Side-chain choices in an antibody Fv designed against a DUF5133 protein

The target was a DUF5133 domain-containing protein from Actinomycetes: MLVPDPKVVRQLLTRYATLRIAHAEKETPRTAQDLAEVGNALCALMGVTCVHEAIAAADEVLLAAGRRTGTAAGGERDLPLAV

The starting Fv was: VH: QVQLVQSGAEVKKPGASVKVSCKASGYTFTRYFMNWMRQAPGQGLEWMGWILVRYNYSTYADKFQGRVTFTLDTSISTAYMELSRLRSDDTAVYYCARQVLSGSAALDYWGQGTLVTVSS VL: DVVMTQSPLSLPVTLGQPASISCRSSQSLLNSNGKNFLHWYLQKPGQSPQLLIYLASNRFSGVPDRFSGSGSGTDFTLKISRVEAEDVGVYYCMQSPKQPPTFGQGTKLEIK

Predicted complex (target, then binder):
Amino acid sequence: MLVPDPKVVRQLLTRYATLRIAHAEKETPRTAQDLAEVGNALCALMGVTCVHEAIAAADEVLLAAGRRTGTAAGGERDLPLAV
Amino acid sequence: QVQLVQSGAEVKKPGASVKVSCKASGYTFTRYFMNWMRQAPGQGLEWMGWILVRYNYSTYADKFQGRVTFTLDTSISTAYMELSRLRSDDTAVYYCARQVLSGSAALDYWGQGTLVTVSS
Amino acid sequence: DVVMTQSPLSLPVTLGQPASISCRSSQSLLNSNGKNFLHWYLQKPGQSPQLLIYLASNRFSGVPDRFSGSGSGTDFTLKISRVEAEDVGVYYCMQSPKQPPTFGQGTKLEIK
Repeated sequence: MLVPDPKVVRQLLTRYATLRIAHAEKETPRTAQDLAEVGNALCALMGVTCVHEAIAAADEVLLAAGRRTGTAAGGERDLPLAV
Repeated sequence: QVQLVQSGAEVKKPGASVKVSCKASGYTFTRYFMNWMRQAPGQGLEWMGWILVRYNYSTYADKFQGRVTFTLDTSISTAYMELSRLRSDDTAVYYCARQVLSGSAALDYWGQGTLVTVSS
Repeated sequence: DVVMTQSPLSLPVTLGQPASISCRSSQSLLNSNGKNFLHWYLQKPGQSPQLLIYLASNRFSGVPDRFSGSGSGTDFTLKISRVEAEDVGVYYCMQSPKQPPTFGQGTKLEIK
């Protein structure tokens, strides 16, 4: 299976984290739906059925991409942002 | 009313390409995956791949990697599947189907199918 | 790949009688939250597939209650309590979203 594009993986993880915070601050049907949809999209992209496994797999994709690019010490570009 | 309407049947020669359209209505197109399947005459269903519409990001089944391309025109809520270097065993009905993101990953609505016949 | 195996492949049934279709997966479809990612479809003659059951046991909107799904892990069953003429077609089980999504071979239900 091809490794998903790290740029897309980062966008999904960032959106997931943002929605987790918004939903935790104020639970609404809208934030619950948005969070579920992003979580399920992340699961599908990573080929798993549990969002916690999807986050772990996505973090590995971003970590591996950072090693290949040779990111300097203190660089933030490819660091995982998943909660 | 969720609806997926596909383009009409096509007859192609080996070596040609075909592009099948799938026009979506009745839902927010950019919030779902679109899947593509095919079914050879008298045979079962075969998954070809999906596209995450929001990010224009496609995943292809290994069997089709290098021959299939999914594209989008979000201004008209339409997905496209193009299959190149056609062979006689590509003769099949091709389907698009919407993937539910509410936690089930099921394919809840399907297009009507597009028959592609590849004959020498 | 997750291999989905259905039995029987051909199912002749008398009108009004029950029918049962088995689907087995080569890997567990049960996730850590207790959900089974197994779905059932019916393809009536000349039509595209339609969703019947999602997550092993939930009927999709508009599906009659004579259809029910059960099972967990690797073994799943679709049951029709009393077969009607409109139930004729090919039944498929499917797993998703593990990549690649895969279908069973299909079970052709016919009225005998």

The site was mostly helical. In the starting complex, VH R31 paired with the target's acidic D34 and E37, while VH F33, W50, Y55 and Y57 covered a largely nonpolar surface that included target V8, L12, A41, A44 and L45. VL N31, F37 and P97 gathered around T49 in a target loop. Numbering is sequential along each chain and follows no antibody convention.

All structures and binding outcomes here were predicted by a model, and none was measured. Each step made one change to the incumbent, the best design up to that point, and was judged against it.

The first step, VH W50V in CDR-H2, scored about level with the starting design. Tryptophan had rested against target A44, whereas the smaller valine made no consistent contact. New contacts nearby may have compensated: VH F33 met target N40, VH L52 met target A41, and VH Y55 hydrogen-bonded to target R15. Tryptophan stayed.

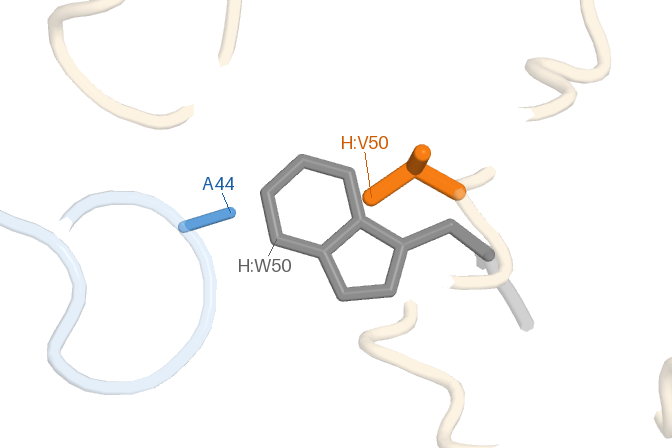
VH W50V beside target A44, with the old side chain gray, the new one orange and the target blue. Throughout, dashed lines are the polar contacts of just the one model drawn; the text follows the consensus of the predictions, so the two can differ.

VH L101N, in CDR-H3, scored above the incumbent and replaced it. Leucine had lain against target E37, with a backbone hydrogen bond to target N40. Asparagine kept the first contact and lost the second, so the contacts did not explain the gain. A polar amide may simply have suited these polar neighbors better.

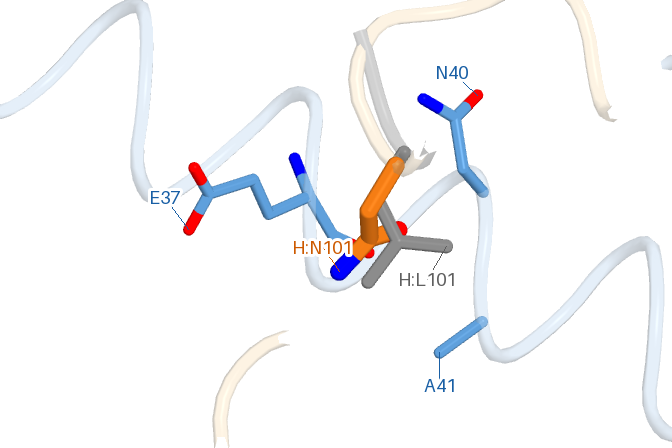
VH L101N with target E37, N40 and A41.

With VH G103D, in the same loop, the design scored below the incumbent. Glycine had only grazed target N40, and the aspartate variant could not be placed reliably on the target. The loop may have needed glycine's small size or backbone freedom.

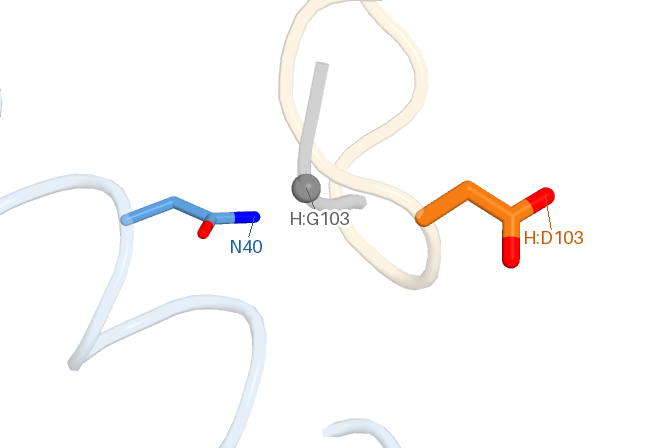
VH G103D next to target N40.

VH R31Y, in CDR-H1, scored below the incumbent. Arginine had formed salt bridges with target D34 and E37, despite the like charge of target R30 nearby. The variant gave no dependable binding geometry, plausibly because neutral tyrosine could not pair with those acids.

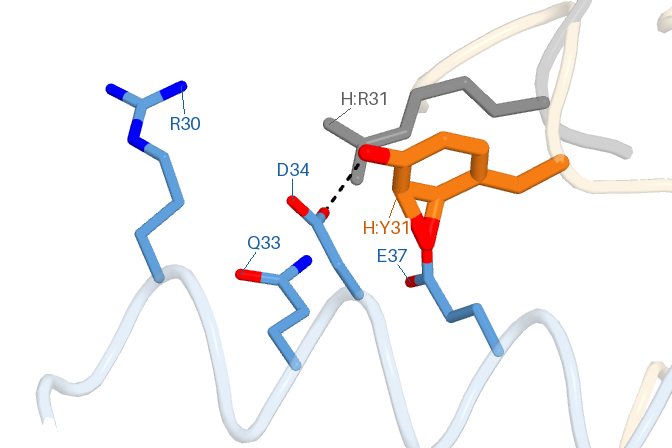
VH R31Y with target R30, Q33, D34 and E37.

The CDR-H2 change VH L52M scored above the incumbent and was carried forward. Leucine had only brushed target L12 and A41, but methionine settled against target A41, A44 and L45. Its longer, flexible chain probably fitted this nonpolar patch better. Elsewhere, VH R31 gained a hydrogen bond to target Q33 and VH Y55 gained one to target R15, while VH Y57 lost its bond to the backbone of target D5.

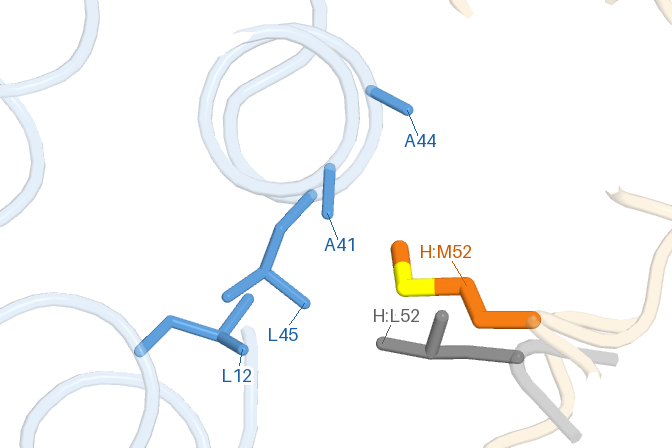
VH L52M among target L12, A41, A44 and L45.

VH G103Y scored far below the incumbent. Where glycine had sat lightly against target N40, tyrosine left the complex without a trustworthy arrangement. Together with the aspartate result, this suggested little room for a side chain, whether charged or aromatic.

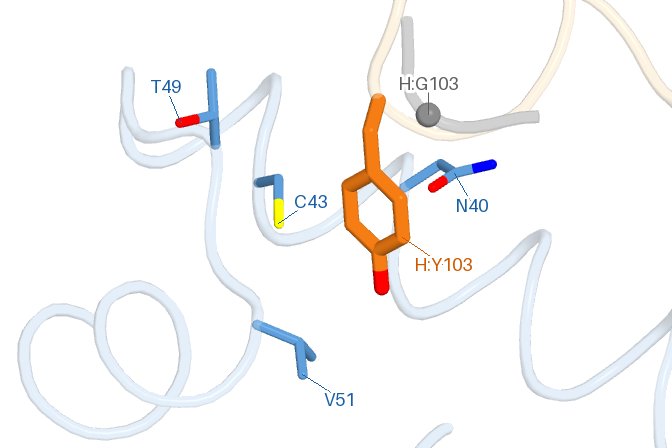
VH G103Y with target N40, C43, T49 and V51.

When VH R31H was tried, it scored below the incumbent. Arginine had bridged to target D34 and E37 and hydrogen-bonded to target Q33. Histidine, shorter and mostly uncharged, only skimmed Q33 and E37, and the missing salt bridges were the likely cost.

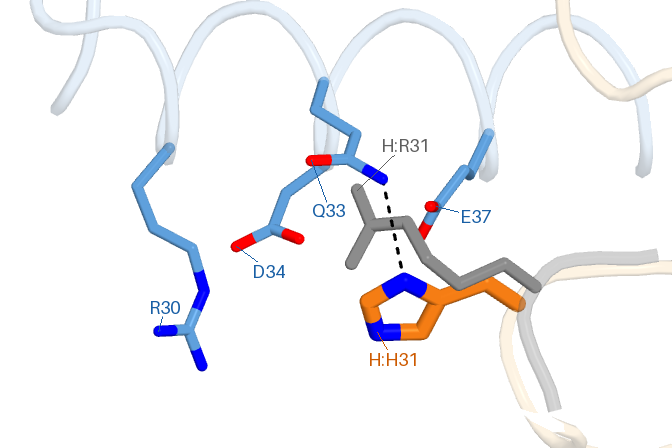
VH R31H near target R30, Q33, D34 and E37.

VH F33Y added a hydroxyl in CDR-H1 and scored far below the incumbent. Phenylalanine had pressed against target A41 and A44, but no reliable complex emerged with tyrosine. Alanine side chains offer no hydrogen-bonding partner, so the hydroxyl may have been crowded or buried without one.

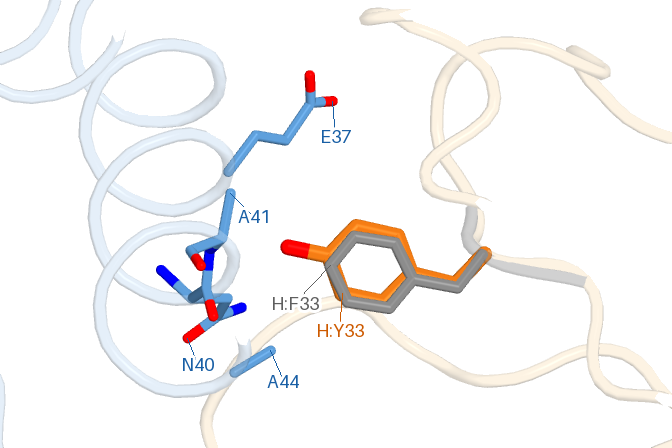
VH F33Y, laid onto the earlier design's pose, with target E37, N40, A41 and A44.

For VH Y55M, in CDR-H2, the result was roughly a tie, and the incumbent stood. Tyrosine had contacted target L12 and R15, hydrogen-bonding to the latter, while methionine lay against target Q11 and L12. Other contacts were traded: VH M52 exchanged target A44 for L12, VH Y57 regained its bond to target D5, and VH R31 lost its bond to target Q33. The tyrosine hydroxyl appeared dispensable.

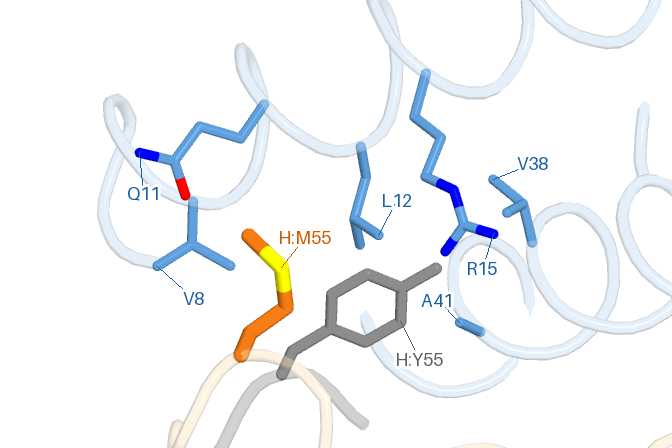
VH Y55M with target V8, Q11, L12 and R15.

At the same position, VH Y55N scored far below the incumbent. Tyrosine's contacts with target L12 and R15 gave way to an uncertain placement of the Fv. Since methionine had been tolerated, asparagine was probably too short and polar to cover the target's leucine.

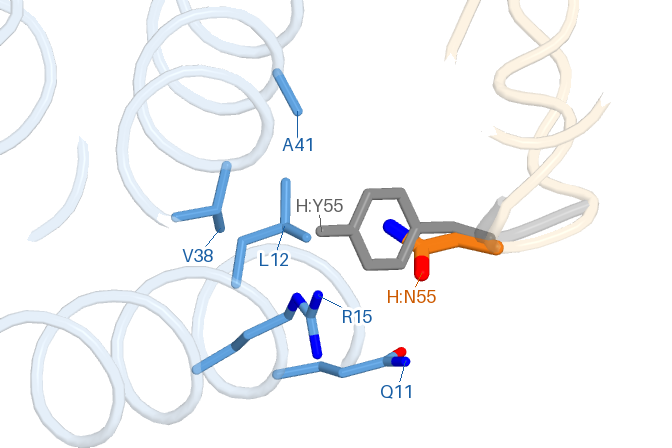
VH Y55N, laid onto the earlier design's pose, with target Q11, L12 and R15.

VH R31K preserved the positive charge and scored below the incumbent. Lysine still touched target E37 and sat near target R30, but it lost both salt bridges and the hydrogen bond to target Q33. Charge alone seemed insufficient, perhaps because arginine's broad guanidinium group can engage several partners at once.

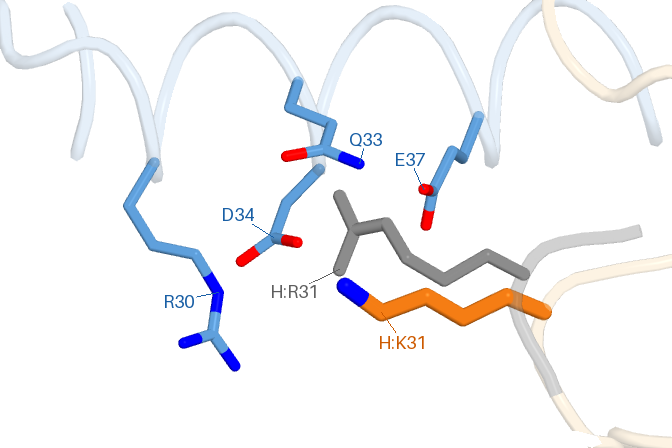
VH R31K with target R30, Q33, D34 and E37.

In CDR-L3, VL P97F scored above the incumbent and took its place. Proline and phenylalanine both leaned on target T49. Meanwhile VL N31 lost its hydrogen bond to the T49 backbone, VH R31 lost its bond to target Q33, and VH M52 drew away from target A41. The larger ring may have covered T49 more fully, although the contacts alone did not account for the gain.

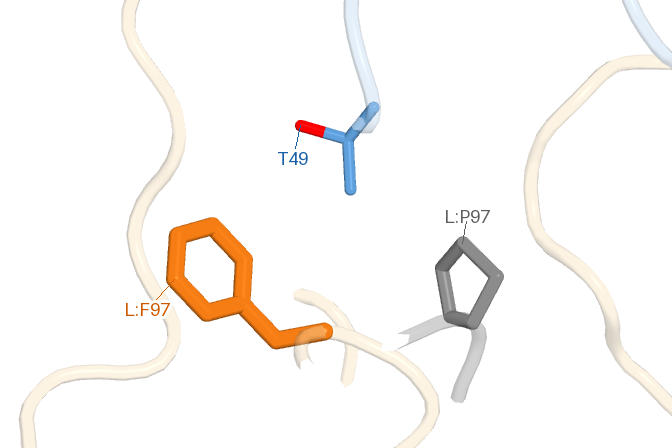
VL P97F at target T49, with the old binder laid onto the new pose.

The step to VH Y57E, in CDR-H2, scored far below the incumbent. Tyrosine had lain across target V8 and L45, and the glutamate variant found no convincing position. Swapping an aromatic ring for a carboxylate probably left a charge facing hydrocarbon, with nothing to repay the loss of its surrounding water.

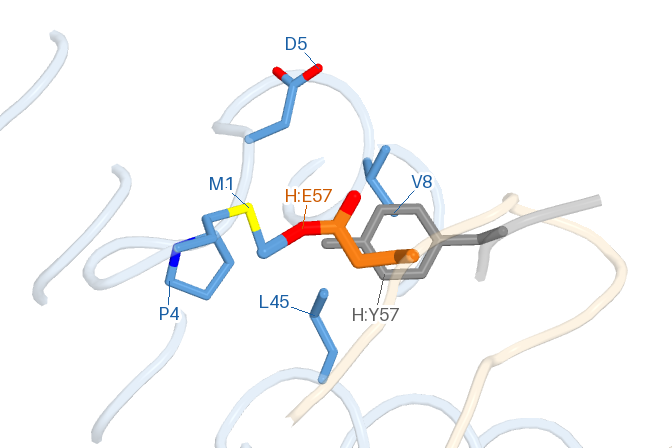
VH Y57E with target M1, P4, D5, V8 and L45.

VL F97Y scored about even with the incumbent, so phenylalanine remained. Either ring rested on target T49, and the hydroxyl added no contact. Unlike VH position 33, this spot apparently had room for it.

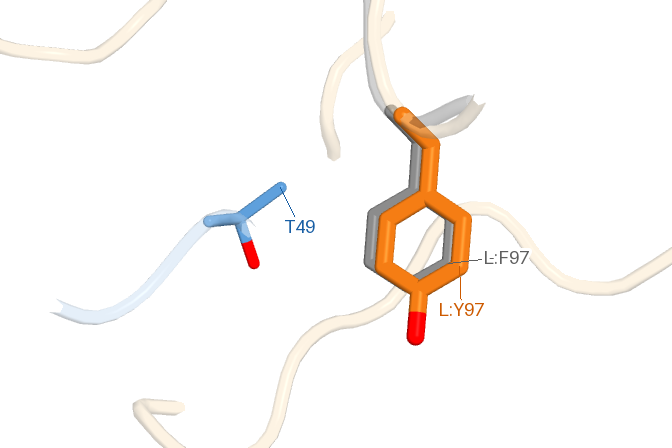
VL F97Y beside target T49.

Repeated on the incumbent that now carried VL F97, VH R31K again scored below it. Lysine stayed against target E37 but gave up the salt bridges to target D34 and E37 and the contact with Q33. This strengthened the inference that arginine's shape mattered.

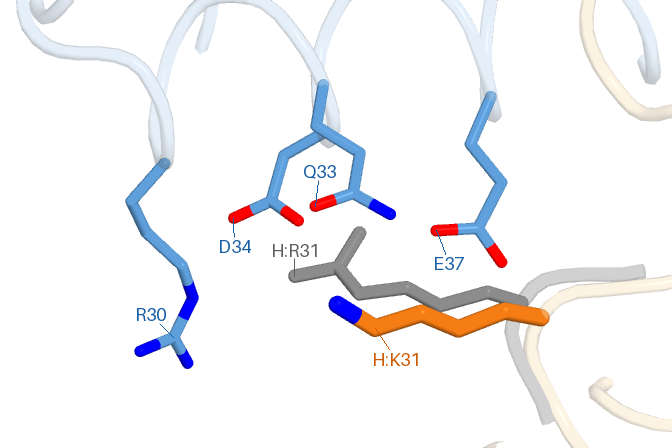
VH R31K facing target R30, Q33, D34 and E37.

VH F33I scored above the incumbent and was kept. Phenylalanine had sat on target A41 and A44, whereas isoleucine only just reached target N40 and A44. However, the VH V100 backbone and VH N101 both gained hydrogen bonds to N40. VH M52 also shifted from target A44 to A41, and VH Y55 stopped packing against target R15. The smaller nonpolar residue may have helped indirectly, by letting CDR-H3 settle against the helix.

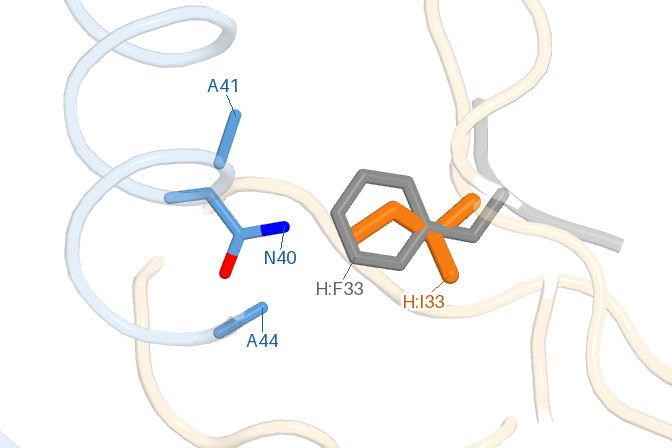
VH F33I with target N40, A41 and A44.

The best design overall combined VH F33I/L52M/L101N with VL P97F. It scored far above the start, and its interface was predicted with confidence. Its sequence was: VH: QVQLVQSGAEVKKPGASVKVSCKASGYTFTRYIMNWMRQAPGQGLEWMGWIMVRYNYSTYADKFQGRVTFTLDTSISTAYMELSRLRSDDTAVYYCARQVNSGSAALDYWGQGTLVTVSS VL: DVVMTQSPLSLPVTLGQPASISCRSSQSLLNSNGKNFLHWYLQKPGQSPQLLIYLASNRFSGVPDRFSGSGSGTDFTLKISRVEAEDVGVYYCMQSFKQPPTFGQGTKLEIK

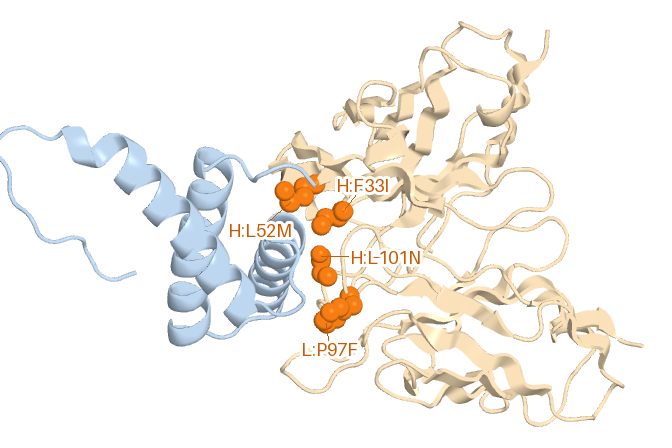
The final complex, with the target pale blue, the binder pale orange and the side chains changed from the start as orange spheres.

Against this target, the predictions favored arginine at VH 31 to pair with target D34 and E37, and asparagine at VH 101 beside target E37 and N40. On the nonpolar surface they favored methionine at VH 52 for target A41 and L45, tyrosine or methionine at VH 55 for target L12, tyrosine at VH 57 for target V8 and L45, and a compact isoleucine at VH 33. At target T49 they preferred an aromatic ring at VL 97, alongside VL N31 and F37. VH 50 tolerated a smaller nonpolar residue.

The changes to avoid, by the same predictions, were replacing VH R31 even with lysine, putting aspartate or tyrosine in place of VH G103, using tyrosine at VH 33, and presenting short polar or charged side chains to the nonpolar surface from VH 55 or 57.